# Designing a minibinder for ribosomal protein bS16

The target is small ribosomal subunit protein bS16 from Chlamydiota.

Target sequence: MAVKIRLRQQGRTNRQTYRLVACDTHVKRDGKYLDNLGWYDPFMAENNAKLNEEKTLHWLNLGAEMTHEAKQLIARVAPGIIKQWNDKREARKVKLAAKRRANRKKSAEPAKETGSKKSAK

Starting binder: QSLFETLRFNLGIVLLAQLEHGEDSLRDTLKNLMEYYMREYADKHGIDFERVKKKIYETVERVVKKLSPEELDKIMDEFEEYFEKLINQ

Predicted structure:
């Protein structure tokens, strides 16, 4: 399942507001969503967005990707979310790099070494 | 200035969020948003709001023509500079 965090358009043409949502990547932009993460009103000069940080982190930790505008909004309103997300991504990169090194060491043992493991171990 | 920074940020979010909804819808939203923020600025500095609207409409046409966040930054730099020069004359 591919989940995306995006802004879902709300309101009228002359007074647009948005909902920050988690949704399936294959669903239409303004279609059904999995979870409501907050709101954004560009017509408010101050305090123009509010996010449920716990829910947002929950979806990010499950592997949700953010649209560019969602990431910019979250970075402005709740930068701690972006920091935690980046820290976990860096830790994942280190873990994957270690796994690839282990797999490379395993693959470097040549198939030319007989490969004669006589029994299922 | 805080106002132009806030306006630039909100225009950027709206541009990215509404790219697929057609030029007329985007044009109207950008006009309304800029007018909303610039009315306070015009009042504060004693600028004729019709002059402000004229510059807004010109700027919106440039934004809609380019449809690019990078170009939006350039366009908004010029927009801000226009008014800064105007109030410093």
């Amino acid at each position: 399942m591919a989940v995306k965090i995006r802004l879902r358009q709300q309101g009228r043409t002359n007074r647009q507001t948005y909902r920050l949502v988690a949704c399936d990547t294959h669903v239409k932009r303004d279609g059904k969503y999995l979870d409501n993460l907050g709101w954004y009103d560009p017509f408010m000069a101050e305090n123009n967005a509010k996010l449920n940080e716990e829910k947002t982190l929950h979806w990010l930790n499950l592997g949700a990707e953010m649209t560019h505008e969602a990431k910019q909004l979250i970075a402005r309103v709740a930068p701690g979310i972006i920091k935690q997300w980046n820290d976990k991504r860096e830790a994942r990169k280190v873990k994957l790099a270690a796994k690839r090194r282990a797999n490379r060491k395993k693959s470097a043992e040549p198939a030319k070494e007989t490969g004669s493991k006589k029994s299922a171990k | 200035q805080s106002l132009f920074e806030t306006l630039r940020f909100n225009l950027g979010i709206v541009l990215l969020a509404q790219l697929e909804h057609g030029e007329d819808s985007l044009r109207d939203t950008l006009k309304n948003l800029m007018e909303y923020y610039m009315r306070e600025y015009a009042d504060k500095h004693g600028i004729d709001f019709e002059r402000v609207k004229k510059k807004i409409y010109e700027t919106v046409e440039r934004v809609v023509k380019k449809l690019s966040p990078e170009e939006l930054d350039k366009i908004m730099d010029e927009f801000e500079e226009y008014f800064e020069k105007l109030i410093n004359q």

All structures and binding changes here are computed predictions, not experimental observations.

## Along the binder's first helix

The first candidate is Asn10Met/Gln18Tyr. Binder Asn10 hydrogen-bonds to the target's Tyr40, Asn48 and Pro42 backbone, and binder Gln18 to target Tyr18. The change is predicted to hurt binding severely, so the starting design remains the parent sequence. No reliable binding arrangement emerges. Methionine cannot reproduce asparagine's hydrogen bonds, a plausible cause, though the tyrosine may contribute.

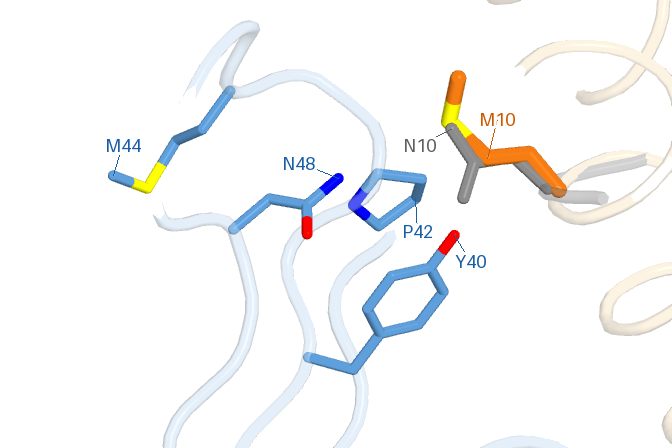
Asn10Met beside target Tyr40, Pro42 and Asn48, with the old side chain gray, the new one orange and target residues blue. In every panel, a dashed line is a polar contact in that particular model; a bond that most other predictions lack is treated as absent in the text.

Next comes Ile13Val/Ser25Gly. Ile13 rests against target Tyr40 and Gln72, while Ser25, on helix 2, has no lasting contact. All told, the variant is predicted to bind more weakly. Val13 keeps Tyr40 but loses Gln72, and Gly25 makes no steady contact. Despite new hydrogen bonds elsewhere, the shorter side chain may underfill its site, or glycine may loosen the helix.

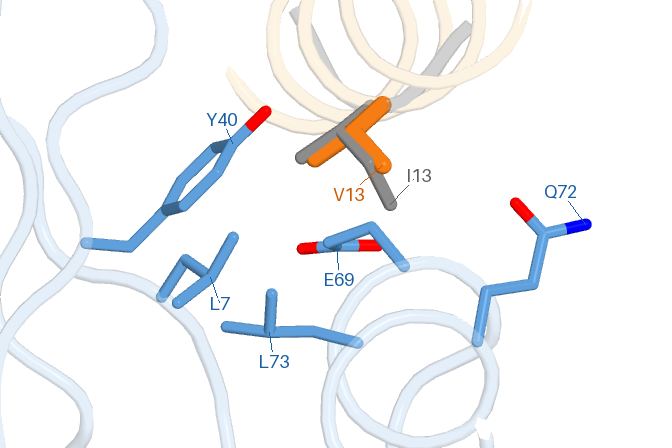
Ile13Val with target Tyr40, Gln72 and Leu73.

In His21Asp/Asp28Gly, the outgoing histidine only grazes target Gln9 and Arg29, and Asp28 has no steady partner. With these swaps, the binder is expected to bind more tightly, and this becomes the parent sequence. Asp21 forms a salt bridge with Arg29, and Gly28 brushes target Asn14. Binder Asn32 and Tyr36 gain hydrogen bonds to the target backbone, while Asn10 loses its bond to Pro42. Charge pairing is a likely benefit, although neither swap is tested alone.

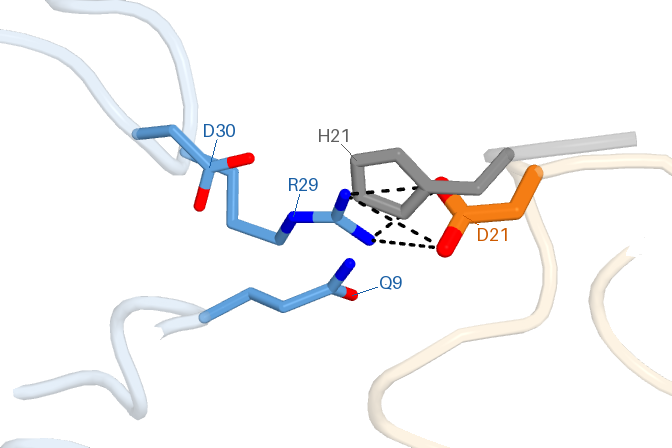
His21Asp with target Gln9 and Arg29.

Leu16Val alters a binder residue lying against target His68 and Glu69. Introducing it is predicted to lower binding. Val16 retains only Glu69. Valine is shorter than leucine and less comfortable in a helix, so lost reach is a reasonable explanation, perhaps compounded by lost stability.

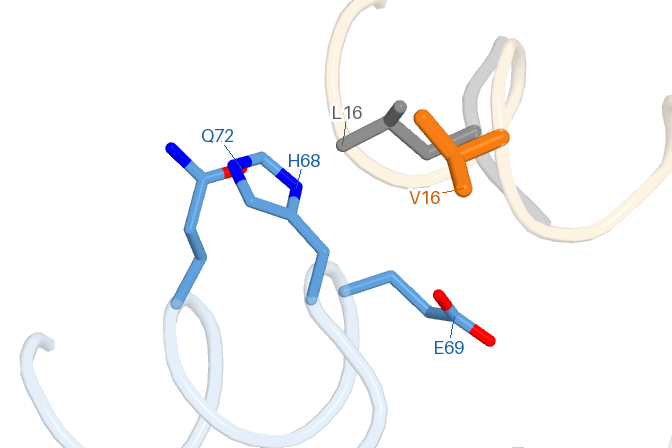
Leu16Val with target His68, Glu69 and Gln72.

Asn10Leu/Asp21Gly/Leu33Met replaces the asparagine bonded to target Tyr40 and Asn48, the aspartate paired with Arg29, and a leucine covering Pro42 and Phe43. The change hurts predicted binding badly. The binder finds no dependable placement, so new contacts cannot be read. Removing polar anchors at both positions 10 and 21 probably costs too much.

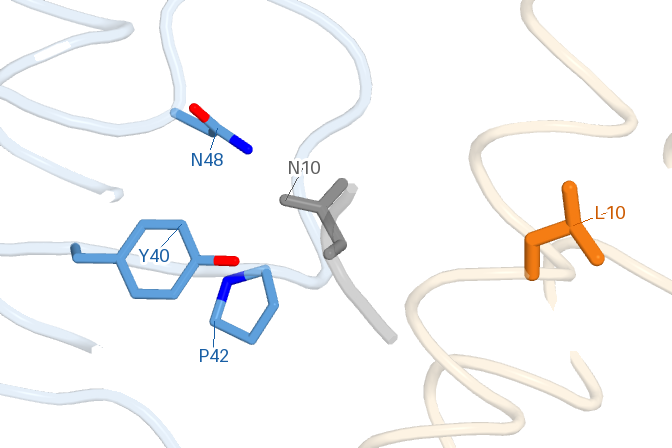
Asn10Leu, laid onto the parent's pose, with target Tyr40, Pro42 and Asn48.

Phe9Leu/Asp21Ala changes that aspartate again, along with a ring lying across target Gln72, Leu73 and Arg76. All told, this variant binds far more weakly in the prediction. Leu9 scarcely reaches Arg76, and Ala21 has no stable contact. Binder Asn10 gains a hydrogen bond to Arg76, but that apparently cannot offset losing both aromatic packing and the salt bridge.

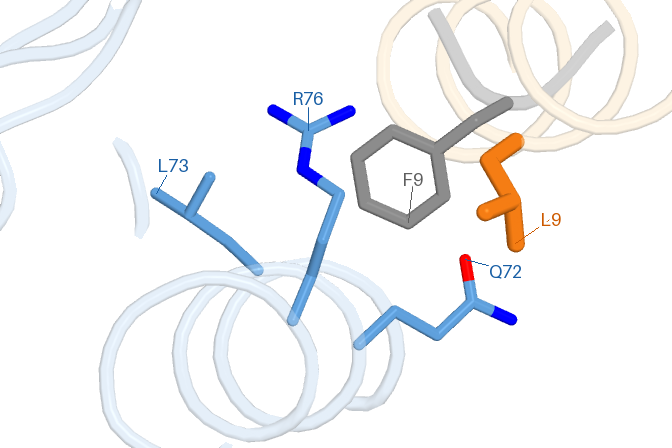
Phe9Leu with target Gln72, Leu73 and Arg76.

## The second helix and its neighbors on the first

Thr29Met changes a helix 2 residue that touches target Phe43. With Thr29Met, the binder is expected to bind more tightly, and the swap joins the parent sequence. Met29 spans the target's Asn14, Gln16 and Phe43, and its backbone hydrogen-bonds to Asn14. Binder Glu20 also gains a salt bridge with target Arg29. The long, flexible side chain likely fills space between two target loops that threonine leaves open.

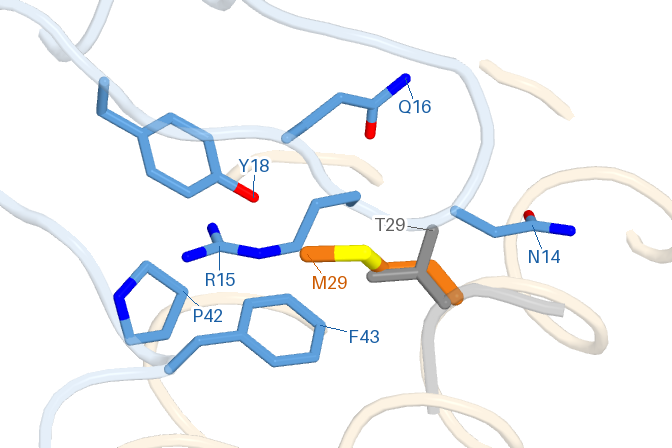
Thr29Met with target Asn14, Gln16 and Phe43.

The next candidate is Phe9Tyr/Gly28Asp/Tyr36Trp. In the parent, Phe9 contacts target Leu73 and Arg76, Gly28 skims Asn14, and Tyr36 leans on Phe43. Introducing these swaps should, by the computation, lower binding. Tyr9 keeps only Arg76, Asp28 has no steady contact, and Trp36 stays on Phe43, adding a hydrogen bond to its backbone. Binder Glu20 lets go of target Arg29, and binder Ile13 of target Gln72. The contacts do not single out a culprit.

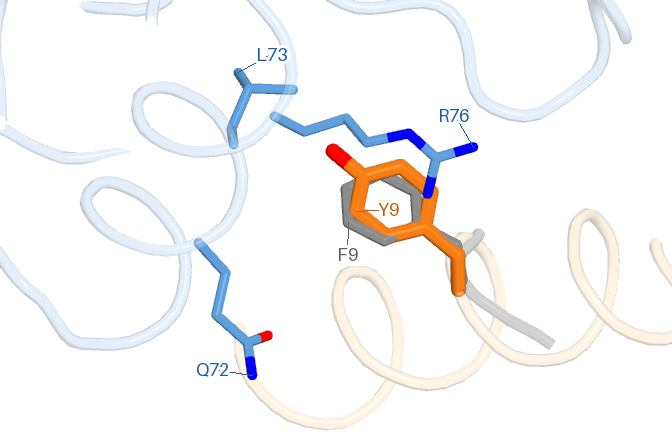
Phe9Tyr with target Gln72, Leu73 and Arg76.

Asp21Ser/Leu33Ser replaces an aspartate that engages target Gln9 and Arg29 and a leucine that covers Pro42 and Phe43. The change is predicted to hurt binding greatly. Ser21 offers Arg29 a hydrogen bond in place of a salt bridge, and Ser33 loses Pro42. Binder Ala17 and Met29 also lose their backbone hydrogen bonds. A small, neutral hydroxyl probably substitutes poorly for both a charge and a hydrophobic surface.

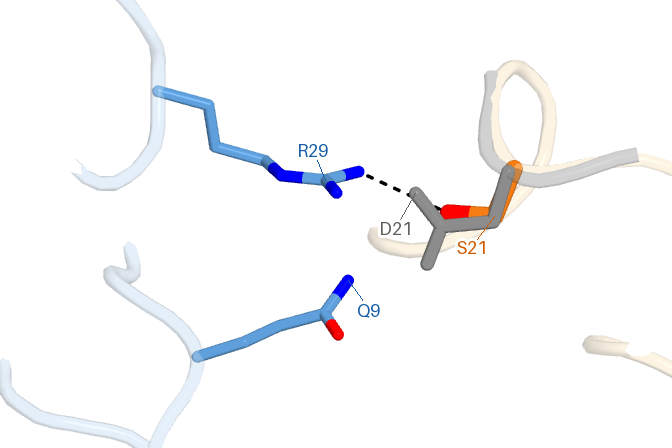
Asp21Ser with target Gln9 and Arg29.

Phe9Tyr now appears alone, modifying the ring that meets target Leu73 and Arg76. All told, the variant is predicted to bind about the same, and the parent sequence stays. Tyr9 holds Arg76 but not Leu73, and binder Glu20 again leaves target Arg29. Keeping an aromatic ring may be enough here. The earlier decline therefore probably involves Gly28Asp or Tyr36Trp.

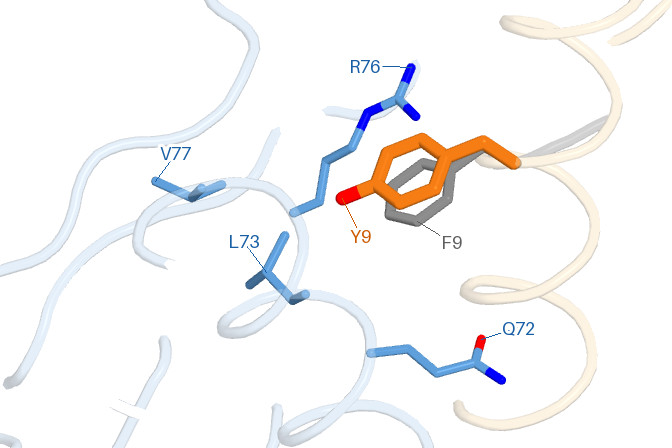
Phe9Tyr with target Leu73, Arg76 and Val77.

Asn10Ser/Glu20Val alters the asparagine bonded to target Tyr40, Asn48 and Pro42, and the glutamate paired with Arg29. With this pair, the binder is expected to bind much less tightly. No trustworthy complex is obtained. Serine is polar but may be too short to stand in for the amide. Since Phe9Tyr loses the Glu20 bridge harmlessly, suspicion falls mainly on position 10.

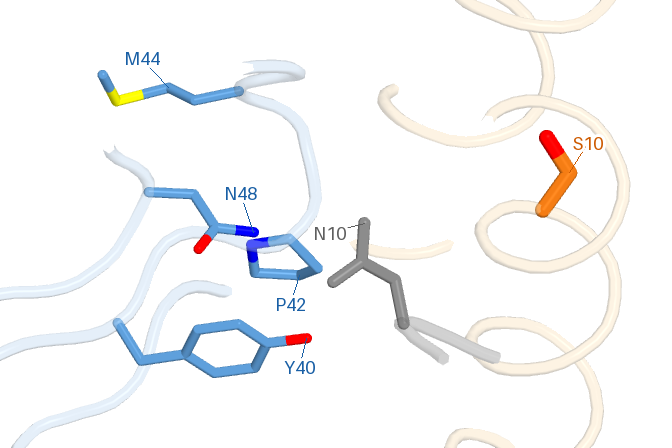
Asn10Ser, laid onto the parent's pose, with target Tyr40, Pro42 and Asn48.

In Val14Ile/Asn32His/Tyr37His, the original valine touches target Tyr18 and Pro42. Asn32 contacts the target's Phe43 and Asn14 backbone, while Tyr37 rests on Ala45 and bonds to the backbone of Pro42 and Met44. Introducing these swaps is predicted to leave binding essentially intact, and they are not kept. Ile14 retains Pro42, His32 lies against Asn14 and Phe43, and His37 bonds to Pro42 and touches Phe43. New packing may balance the lost contacts.

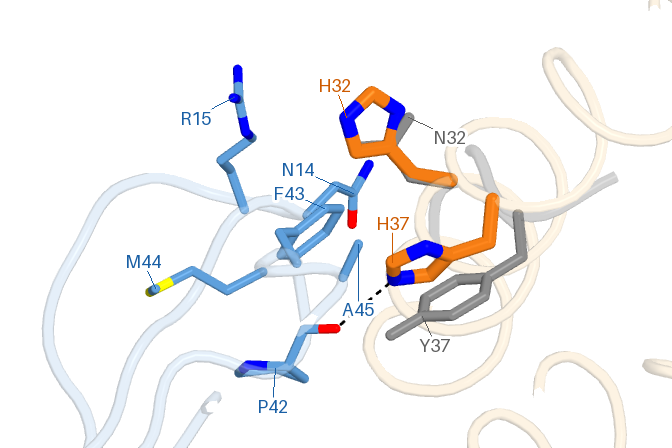
Tyr37His and Asn32His with target Asn14, Pro42, Phe43 and Met44.

## The middle of the first helix

Ala17Glu changes a small residue that sits against target Tyr18 and Glu69 and bonds through its backbone to Arg29. The change hurts modelled binding sharply. Glu17 gains a salt bridge with Arg29 and contact with target Leu7, but approaches the negative Glu69. Binder Ile13 and Val14 also lose packing. Repulsion and the cost of partly burying a charge likely outweigh the new bridge.

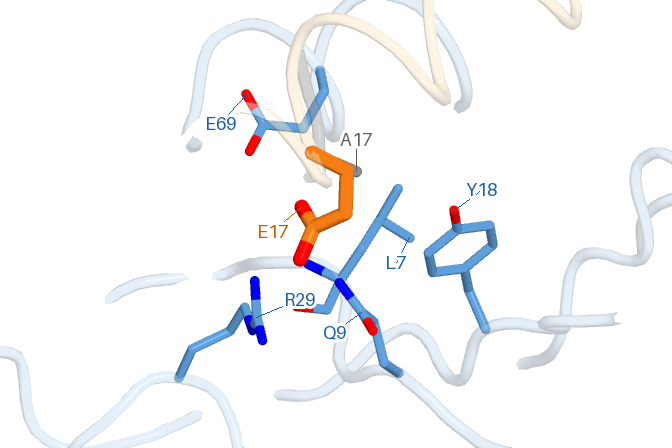
Ala17Glu with target Leu7, Tyr18, Arg29 and Glu69.

Leu16Met/Ala17Val/Gln18Met changes that alanine and both neighbors. Leu16 touches target His68 and Glu69, while Gln18 touches target Gln9 and hydrogen-bonds to target Gln16 and Tyr18. All told, the variant is predicted to bind more strongly, and it becomes the parent sequence. Met16 adds contact with Gln72, Val17 nestles among the target's Leu7, Tyr18, Arg29 and Glu69, and Met18 keeps only Gln9. Broader nonpolar packing seems to outweigh the lost hydrogen bonds, though no individual swap can be credited.

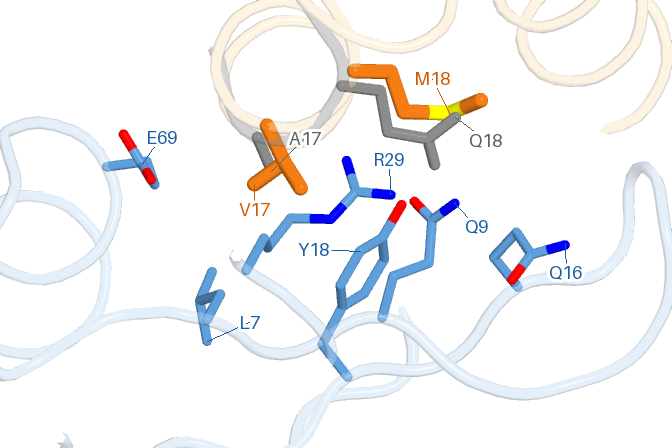
Ala17Val and Gln18Met with target Leu7, Gln9, Tyr18, Arg29 and Glu69.

Ile13Thr alters a side chain now touching target Tyr40 and Glu69. With Ile13Thr, the binder is expected to bind less tightly. Thr13 keeps only Tyr40. Threonine shares isoleucine's branching but is smaller and more polar, so it probably fills this site less well.

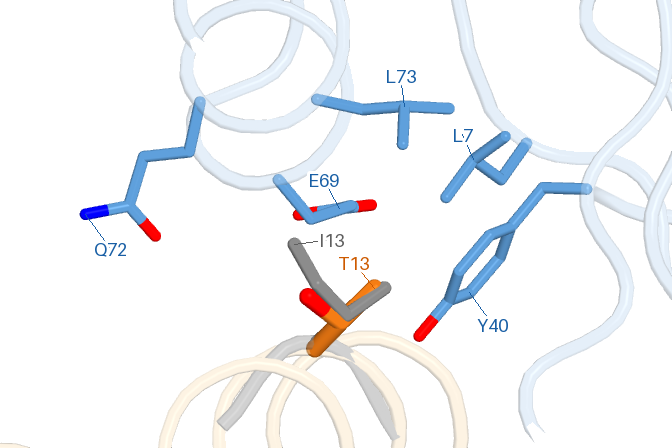
Ile13Thr with target Tyr40, Glu69 and Leu73.

Thr6Asn/Ile13Met/Glu20Gln replaces the same isoleucine, a threonine resting on target Ala45, and a glutamate now bridging target Arg6 and Arg29. Introducing these swaps is predicted to lower binding. Asn6 hydrogen-bonds to target Arg76 and Met13 adds contact with Leu73, but Gln20 has no lasting partner. Lost charge pairing may be responsible, or methionine may fit less well despite its reach.

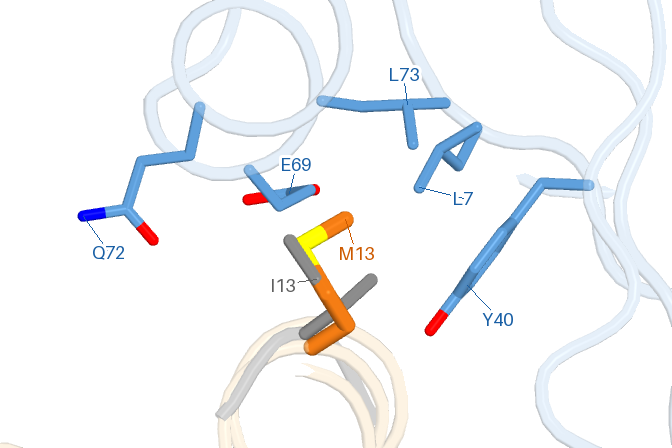
Ile13Met with target Tyr40, Glu69 and Leu73.

Ile13Met/Val14Leu changes the isoleucine on target Tyr40 and Glu69 and the valine on Pro42. The change is predicted to hurt binding heavily. Met13 keeps both partners, but Leu14 trades Pro42 for target Tyr18. Binder Val17 loses its packing against target Arg29, and binder Met18 loses target Gln9. Replacing adjacent beta-branched residues, which fork close to the backbone, may disturb how the helix sits.

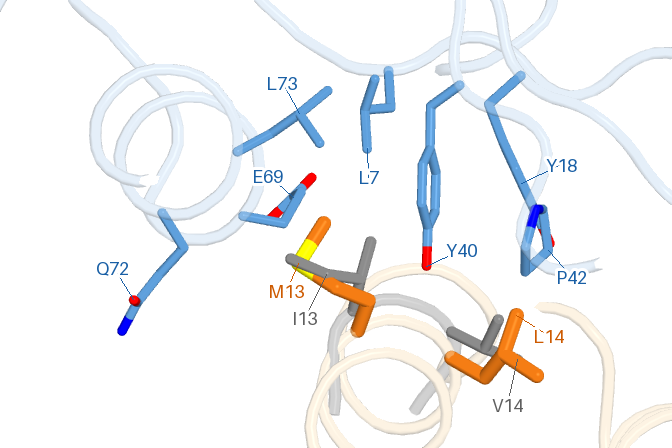
Ile13Met and Val14Leu with target Tyr18, Tyr40, Pro42 and Glu69.

## What the target wants

The best design carries Leu16Met/Ala17Val/Gln18Met/His21Asp/Asp28Gly/Thr29Met. Its interface is confidently modelled, and it is predicted to bind far better than the starting binder.

Final sequence: QSLFETLRFNLGIVLMVMLEDGEDSLRGMLKNLMEYYMREYADKHGIDFERVKKKIYETVERVVKKLSPEELDKIMDEFEEYFEKLINQ

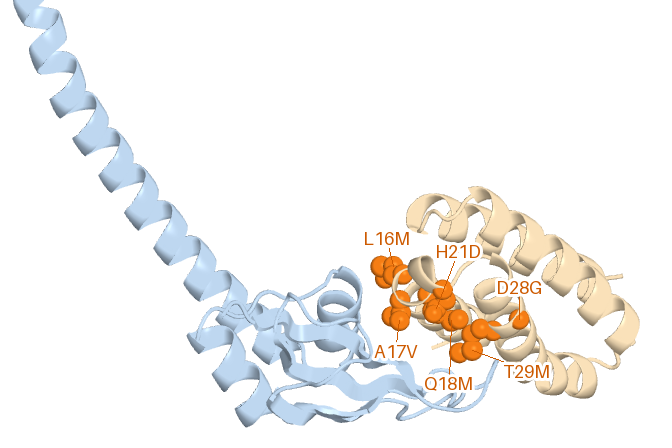
The final complex, with the target pale blue, the binder pale orange and side chains that differ from the start as orange spheres.

On helix 1, the predictions favor keeping Asn10 for its hydrogen bonds to target Tyr40, Asn48 and Pro42. Every candidate replacing it loses a reliable pose, though each carries other swaps too. Around it they favor an aromatic ring at binder position 9, isoleucine at 13, valine or isoleucine at 14, a long nonpolar side chain at 16 and a compact one at 17. Asp21 supplies a negative partner for target Arg29, with less certain support from Glu20.

On helix 2, they favor methionine at 29, reaching from target Asn14 to Phe43, and leucine at 33 over Pro42 and Phe43. Binder Tyr36 and Tyr37 also line that loop, and positions 32 and 37 appear to tolerate histidine.

The predictions argue against shrinking positions 13 or 16, removing the charge at 21, or placing an acid at 17, where a salt bridge comes with a like charge next door.